Biochemist: How does a small helical binder cover exposed hydrophobic side chains without burying the charged ones beside them unpaired? That is the problem posed by this site on RfaH, a gammaproteobacterial regulator of transcription and translation.

The target is: MTDPKWRAVYCKPRQESRAHMHLLNQDYRSFLPLVRTRRRVRGRDRTCIEPMFPRYLFIQLADYREDWGPIRSTRGVVGLVRLGDEVPIVPDDLIDELSIRHDDGGAIDLTAYQALKPNDKVEITAGPFAGYQGLYHARTGEQRAVILLEILNRQQKIQIPTQDIKRA

The starting minibinder, our first template, is: MPAFLSLEFLRNLTHPQIVLLLRYLQMSDEEIEAEIAELEKHADDPQARTQIQIARAILERSEAKR

Modelled complex:
Amino acid sequence: MTDPKWRAVYCKPRQESRAHMHLLNQDYRSFLPLVRTRRRVRGRDRTCIEPMFPRYLFIQLADYREDWGPIRSTRGVVGLVRLGDEVPIVPDDLIDELSIRHDDGGAIDLTAYQALKPNDKVEITAGPFAGYQGLYHARTGEQRAVILLEILNRQQKIQIPTQDIKRA
Amino acid sequence: MPAFLSLEFLRNLTHPQIVLLLRYLQMSDEEIEAEIAELEKHADDPQARTQIQIARAILERSEAKR
């Protein structure tokens, strides 16, 4: 008896959730890793939940006796990923690491780790400017950044420790 | 933070780069090291640099598991 192994499934564009649902409905064990990111959509910042690997999800299959035929005909699925004639194995601990990082909202939260870019809205969390919102301008040292604040209809550049800035 | 940096890096890979990642995951550490040595002969090529980054991320993961 061989242990089931994780493998990658290639999905149709933007049909990862559809593929995942239909694979689950066929009693396959599948895993669609999701991330939470912040995107600028039509000029507005929005929090989005999206596949960590666009067009990919993972399925756990036994090597020897499981019928793999229905996978290719599943809605949203193109097929199993192949390297030549072989279907590569994804290590269990990588799948476990991705799975354990999903929070109670069902996603890996990447918003805290996204690099700030010029003109990103930020809030100052400590010091004499605590509570003010401004625009991230640039990084000026290992742990310092310049924030643009509007005071009396003029932009002013102030230097703030990066630990005292959060994305607004 | 190496695992988080690897996840952000992995998230931005293109389809051919994900296939390459899967290929490297099948390889031994010694085979991956040989691949890096060959790719470093072309380190001025951005594609080769990205391939080296993928290969090194897998080696770092393998070393952390020991």
């Amino acid at each position: 008896m061989t242990d089931p192994k994780w493998r990658a499934v290639y999905c149709k564009p933007r049909q990862e959730s559809r593929a995942h649902m239909h694979l689950l409905n066929q009693d396959y064990r599948s895993f669609l890793p999701l991330v939470r990111t912040r995107r600028r959509v039509r000029g507005r910042d929005r929090t989005c939940i999206e596949p960590m690997f666009p067009r990919y999800l993972f399925i756990q299959l036994a090597d020897y006796r499981e019928d793999w035929g229905p996978i290719r005909s599943t809605r949203g699925v193109v097929g199993l990923v192949r390297l030549g004639d072989e279907v590569p194995i994804v290590p269990d601990d990588l799948i476990d690491e991705l799975s354990i990082r999903h929070d109670d909202g069902g996603a890996i939260d990447l918003t805290a780790y996204q690099a700030l870019k010029p003109n990103d809205k930020v809030e100052i969390t400590a010091g004499p400017f605590a509570g003010y919102q401004g625009l991230y301008h640039a990084r000026t040292g290992e742990q310092r950044a310049v924030i643009l604040l509007e005071i009396l209809n003029r932009q002013q550049k102030i230097q703030i420790p990066t630990q005292d800035i959060k994305r607004a | 933070m190496p695992a988080f940096l690897s996840l952000e890096f992995l998230r931005n890979l293109t389809h051919p780069q994900i296939v390459l990642l899967l290929r490297y995951l099948q390889m031994s550490d010694e085979e991956i090291e040989a691949e890096i040595a060959e790719l470093e002969k072309h380190a001025d090529d951005p594609q080769a640099r990205t391939q080296i980054q993928i290969a090194r991320a897998i080696l770092e993961r393998s070393e952390a598991k020991r």

Structural biologist: Every structure and binding outcome here comes from computation, not measurement. Binder Leu7, Leu10, Ile18, Leu22 and Leu25 rest on a mostly nonpolar target surface that includes Met52, Phe53, Tyr56, Pro88 and Pro91. Binder Arg11 pairs with target Glu50, and binder Arg61 and Lys65 with target Asp93.

Biochemist: What does Arg61Leu do in the binder's fourth helix?

Structural biologist: Predicted affinity falls. The salt bridge to target Asp93 disappears and leucine only grazes target Leu94, apparently too little packing in return. Binder Leu10 also loses target Phe53.

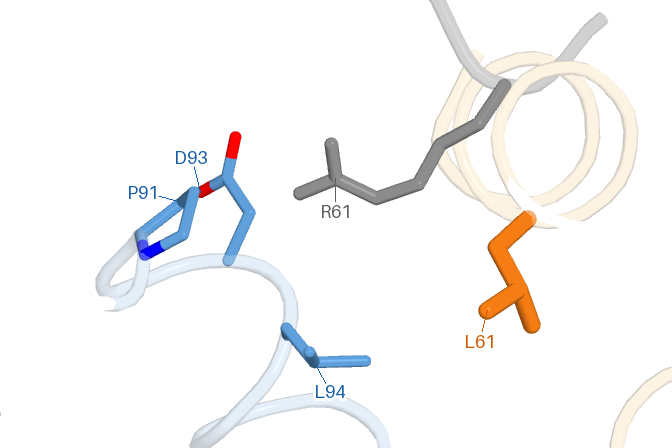
Arg61Leu near target Pro91, Asp93 and Leu94, with the old side chain gray, the new orange and the target blue. Dashes in these pictures mark polar contacts in a single prediction; the description keeps to bonds found in a majority of the models.

Biochemist: And Phe4Ser, Leu25Gly and Lys65Arg together?

Structural biologist: They are predicted to destabilize the complex severely. The binder shifts, although arginine keeps the bridge to target Asp93 and position 4 has no stable contact either way. I suspect Gly25, which gives up most of the packing on target Pro91 and favors a helix poorly.

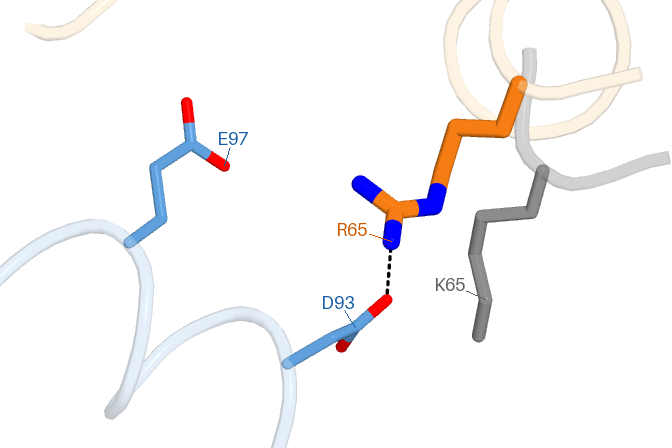
Lys65Arg beside target Asp93 and Glu97.

Biochemist: What about Phe4Met with His15Ala?

Structural biologist: Predicted affinity falls sharply. Binder His15 packs on target Tyr10 and Tyr56 and hydrogen-bonds to the latter. Alanine retains Tyr56, bonding through its backbone, but loses Tyr10. Met4 makes no lasting contact, so the missing ring is the likelier cause.

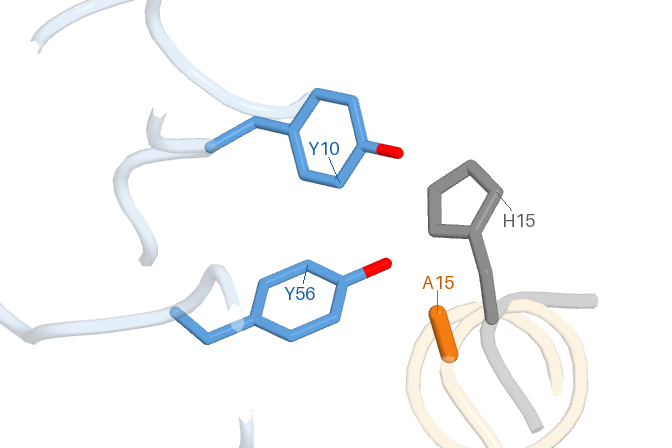
His15Ala beside target Tyr10 and Tyr56.

Biochemist: And Arg11Ala, in the first helix?

Structural biologist: It is predicted to stabilize the complex and becomes the template. Alanine keeps target Met52 but gives up Val35 and the Glu50 bridge, while binder Leu22 gains target Ala8. Perhaps that ion pair fails to repay the cost of desolvating and immobilizing arginine; the contacts alone don't settle it.

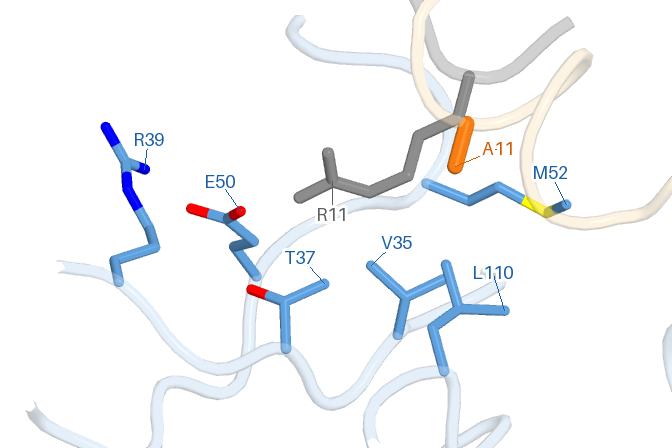
Arg11Ala near target Val35, Glu50 and Met52.

Biochemist: How do Phe4Glu, Ala11Leu and Leu22Ile fare?

Structural biologist: Predicted affinity falls steeply, and no reliable pose emerges. In this template, the three positions touch target Leu94, Met52 and Ala8, respectively. New charge, extra bulk or β-branching could each spoil that fit.

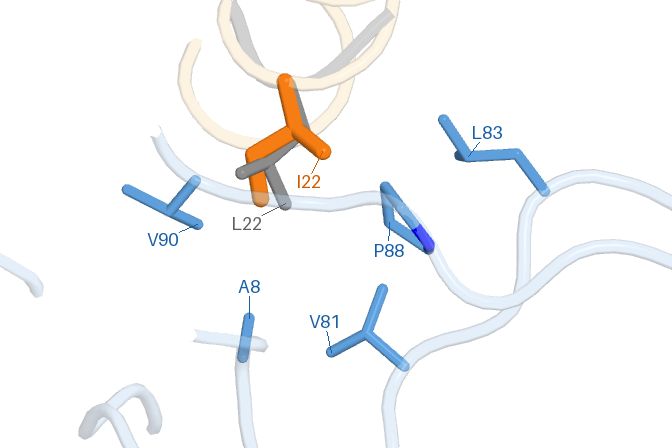
Leu22Ile overlaid on the template's pose, near target Ala8, Val81 and Pro88.

Biochemist: What of Leu7Pro, Glu8Met and Arg61Trp?

Structural biologist: Predicted affinity rises, and this mutant becomes the template. Pro7 trades target Met52 for Ile108 while keeping Arg101. Met8 packs on target Leu110 and Tyr113, which glutamate hardly reaches. Trp61 spreads over target Pro91, Asp93, Leu94 and Glu97, hydrogen-bonding to Glu97. Indole offers both breadth and a donor that leucine lacks, though the three substitutions share the credit.

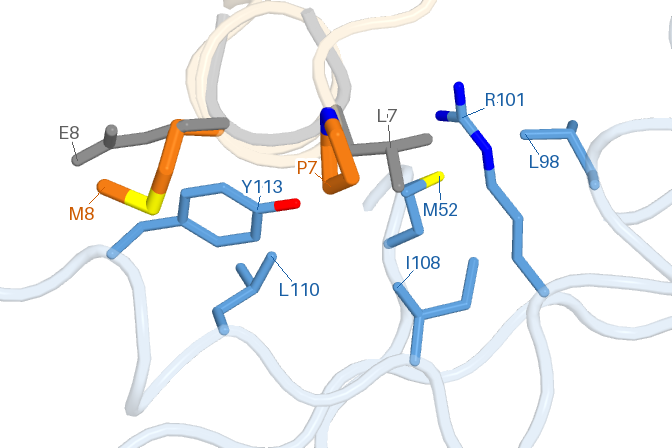
Leu7Pro and Glu8Met near target Arg101, Ile108, Leu110 and Tyr113.

Biochemist: Then Leu5Ala, Leu13Ile and Leu25Gly?

Structural biologist: The complex is predicted to be greatly destabilized, with no dependable pose. Binder Leu5 and Leu13 only brush the target, whereas Leu25 packs on target Pro91. Glycine there is again suspect, but again not isolated.

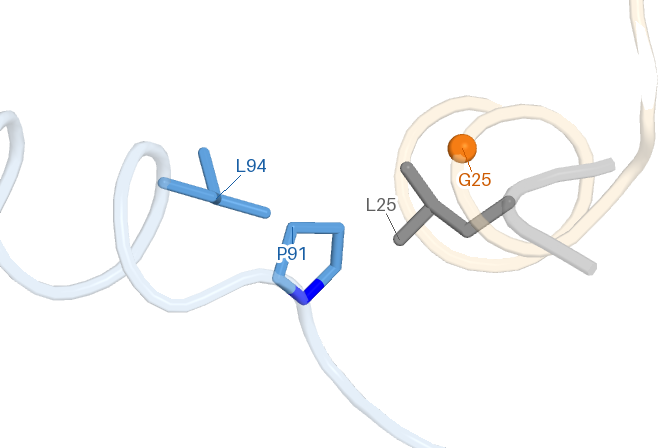
Leu25Gly overlaid on the template's pose, near target Pro91 and Leu94.

Biochemist: And Leu5Phe, Leu22Lys and Leu25Asp?

Structural biologist: Predicted affinity plunges, and the binder cannot be placed confidently. Charges replace the leucines covering target Ala8 and Pro91, where shedding their water would probably be costly.

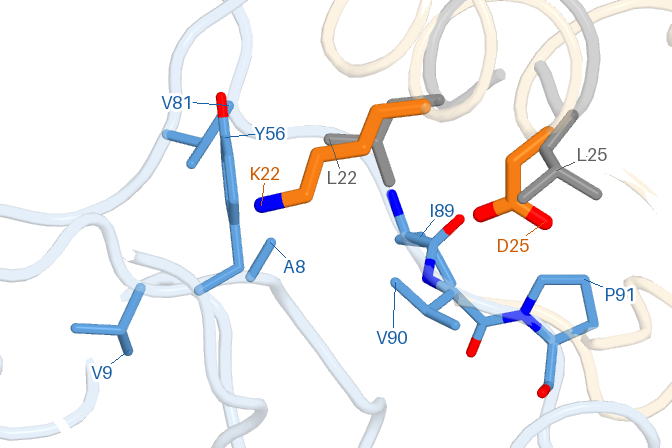
Leu22Lys and Leu25Asp overlaid on the template's pose, near target Ala8, Val81 and Pro91.

Biochemist: What happens with Met1Gln, Ser6Thr and Ile18Thr?

Structural biologist: Predicted affinity holds about level, so the template stays. Gln1 loses target Arg101, position 6 remains unengaged, and Thr18 keeps target Tyr56 but loses Phe53. Those lost contacts seem dispensable here.

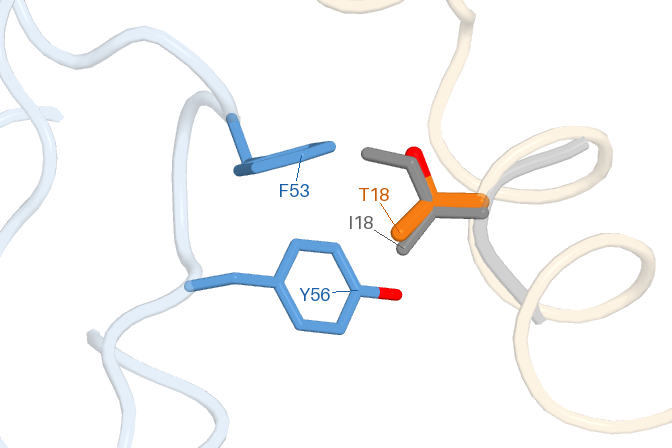
Ile18Thr beside target Phe53 and Tyr56.

Biochemist: How about Pro7Leu, Met8Phe and Leu22Glu?

Structural biologist: They are predicted to destabilize the complex heavily, leaving no trustworthy pose. Leucine is accommodated at position 7 in earlier templates, so I suspect the carboxylate facing target Ala8, or a rigid ring replacing methionine against target Leu110 and Tyr113.

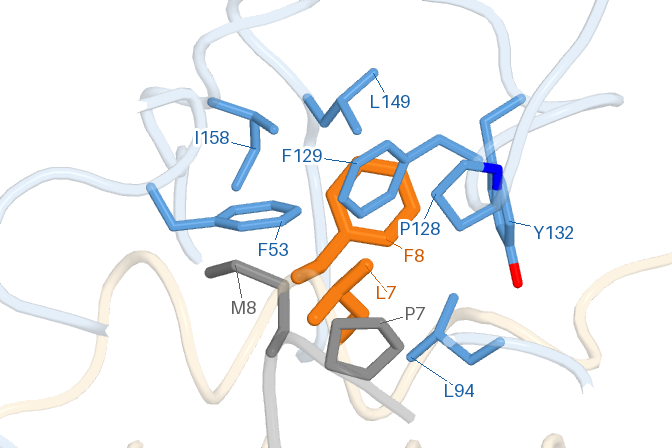
Pro7Leu and Met8Phe, with target residues including Phe53, Leu94 and Phe129.

Biochemist: And Lys65Arg alone?

Structural biologist: Predicted affinity is essentially unchanged, and the template stands. Arginine loses the packing on target Asp93 but keeps the salt bridge, so either cation seems adequate.

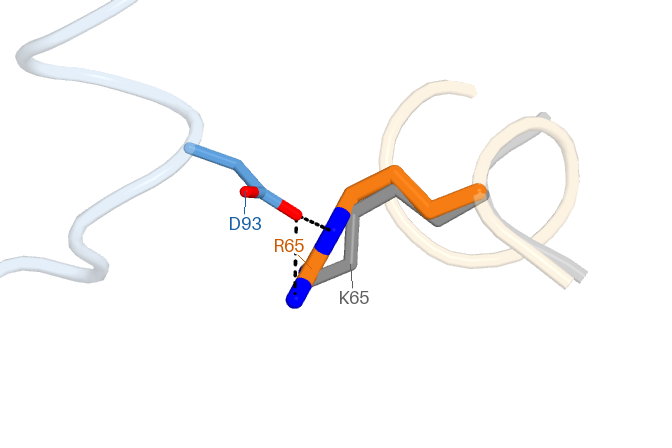
Lys65Arg beside target Asp93.

Biochemist: What about Met8Ala with Leu10Phe?

Structural biologist: Predicted affinity falls. Binder Ala8 no longer reaches target Leu110 or Tyr113, and Phe10 trades target Met52 for Tyr56 while keeping Phe53. The pose moves, and binder Pro7 loses target Arg101 and Ile108. Either substitution could unseat this helix.

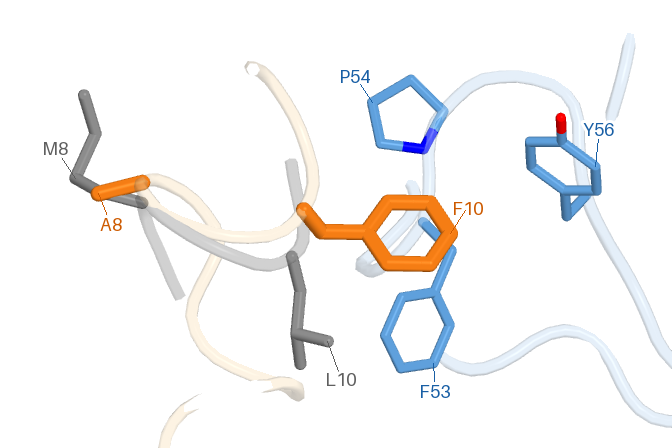
Leu10Phe and Met8Ala, with the template overlaid on the new pose, near target Phe53, Pro54 and Tyr56.

Biochemist: And Gln26Asn with Lys65Arg?

Structural biologist: The pair is predicted to stabilize the complex, giving a new template. Asn26 preserves the contact with target Pro88 and the hydrogen bond to the Ile89 backbone, and adds packing on Ile89. Arg65 now bridges to target Glu97, and binder Phe4 gains target Arg101. Since Lys65Arg alone is neutral, the shorter amide probably matters, perhaps in concert with arginine.

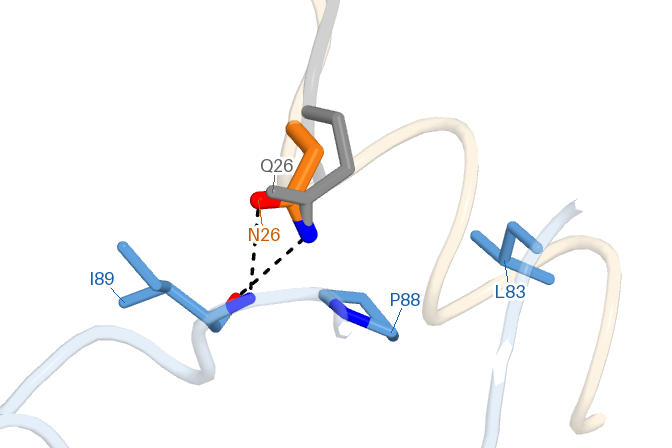
Gln26Asn near target Leu83, Pro88 and Ile89.

Biochemist: What does Leu21Arg do in the second helix?

Structural biologist: Predicted affinity falls dramatically. Leucine packs on target Phe53, whereas arginine finds no steady partner. The binder shifts, and its Pro7 and Met8 lose target Ile108 and Leu110. This single substitution suggests that nonpolar packing on Phe53 anchors the pose.

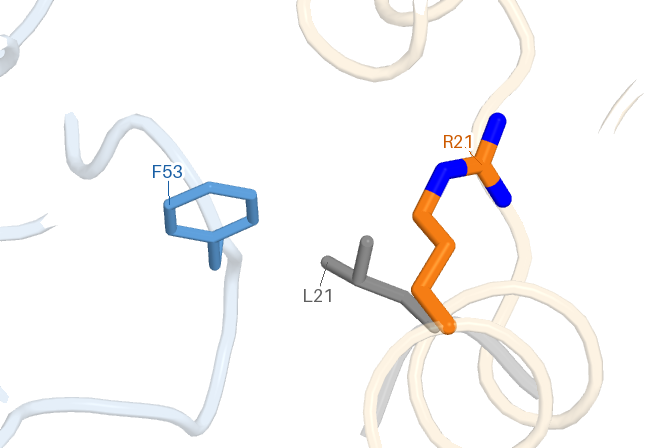
Leu21Arg beside target Phe53.

Biochemist: Then Gln17Gly and Val19Leu?

Structural biologist: The predicted stability of the complex barely moves, and neither is kept. Position 17 has no regular partner, and Leu19, like valine, only skims target Tyr56 and Leu83, now brushing Val81 too.

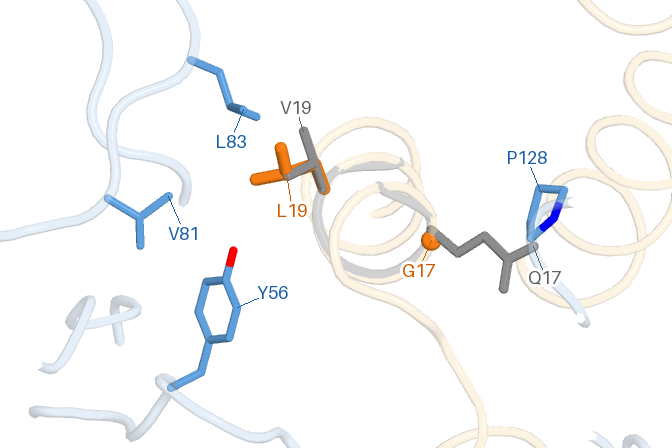
Val19Leu and Gln17Gly, with the template overlaid on the new pose, near target Tyr56, Val81 and Leu83.

Biochemist: And Phe4Gly, Gln17Gly and Arg23Lys?

Structural biologist: Predicted affinity stays about the same, as does the template. Gly17 remains unengaged, and Lys23 grazes target Leu83 as arginine does. Gly4 loses target Arg101, possibly offset by binder Leu5 and Leu22 gaining target Leu94 and Pro88.

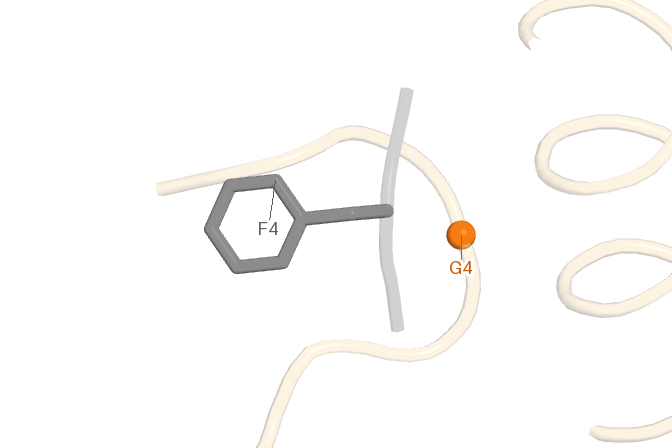
Phe4Gly, with the template overlaid on the new pose and no target residue close enough to draw.

Biochemist: How do Leu5Arg, Met8Arg and Ile18Met compare?

Structural biologist: They are predicted to destabilize the complex. Met18 keeps target Phe53 and Tyr56, but Arg8 abandons target Leu110 and Tyr113, and Arg5 takes up Tyr113 in a shifted pose. Losing Met8 is a plausible cause, as with Met8Ala.

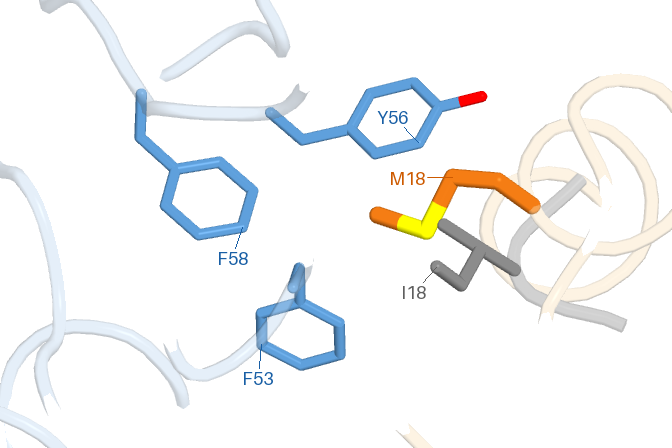
Ile18Met near target Phe53, Tyr56 and Phe58.

Biochemist: What about Thr14Asp with Val19Leu?

Structural biologist: Predicted affinity shows no real change, so the template remains. Loop position 14 has no steady contact either way, and Leu19 now packs on target Tyr56 without evident benefit.

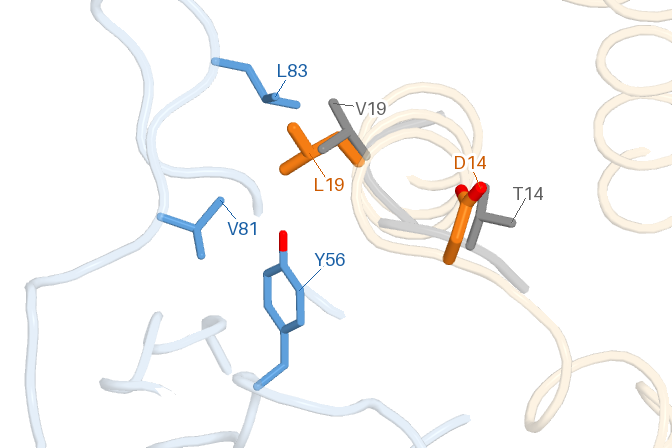
Val19Leu and Thr14Asp near target Tyr56, Val81 and Leu83.

Biochemist: And Arg23Trp?

Structural biologist: Predicted affinity falls. Tryptophan packs on target Leu83, which arginine only grazes, but the binder shifts, losing its Phe4 contact with target Arg101 and its Arg65 bridge to target Glu97. The local gain apparently costs more elsewhere.

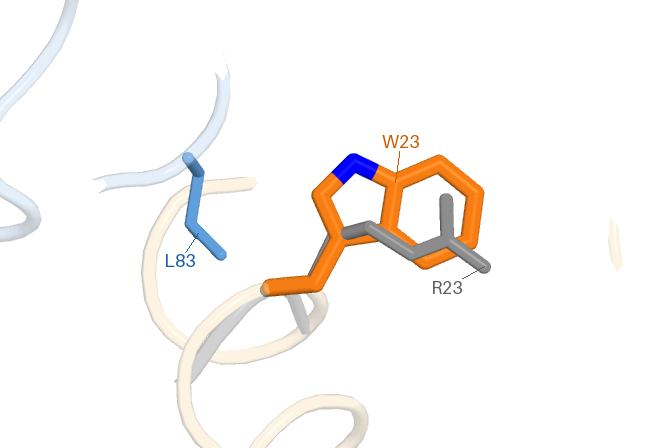
Arg23Trp beside target Leu83, with the template overlaid on the new pose.

Biochemist: Which design comes out best?

Structural biologist: The one carrying Leu7Pro, Glu8Met, Arg11Ala, Gln26Asn, Arg61Trp and Lys65Arg. Its interface is confidently modelled, and its predicted affinity is far above that of the start.

Its sequence is: MPAFLSPMFLANLTHPQIVLLLRYLNMSDEEIEAEIAELEKHADDPQARTQIQIARAILEWSEARR

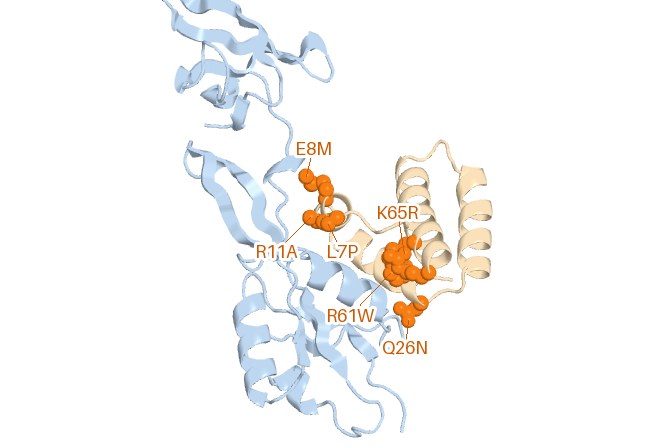
The whole final complex, target pale blue and binder pale orange, with side chains that differ from the start as orange spheres.

Biochemist: So what does this target want from a binder?

Structural biologist: The predictions favor a nonpolar center, with binder Leu10 and Leu21 on target Phe53, Leu22 on target Ala8, and Leu25 on target Pro91 and Leu94. Binder Pro7 and Met8 extend it over target Ile108, Leu110 and Tyr113. Alanine is preferred to arginine at position 11, and His15 appears worth keeping.

Around that center, they favor binder Asn26 bonding to the target's Ile89 backbone, and Trp61 with a cation at 65 facing target Asp93 and Glu97. Binder positions 14, 17, 18 and 19 seem more forgiving.

They disfavor arginine at 21, tryptophan at 23 and leucine at 61. On the less certain evidence of combined substitutions, they also disfavor charges at 8, 22 and 25, and cutting Met8 or Leu25 down to a small residue.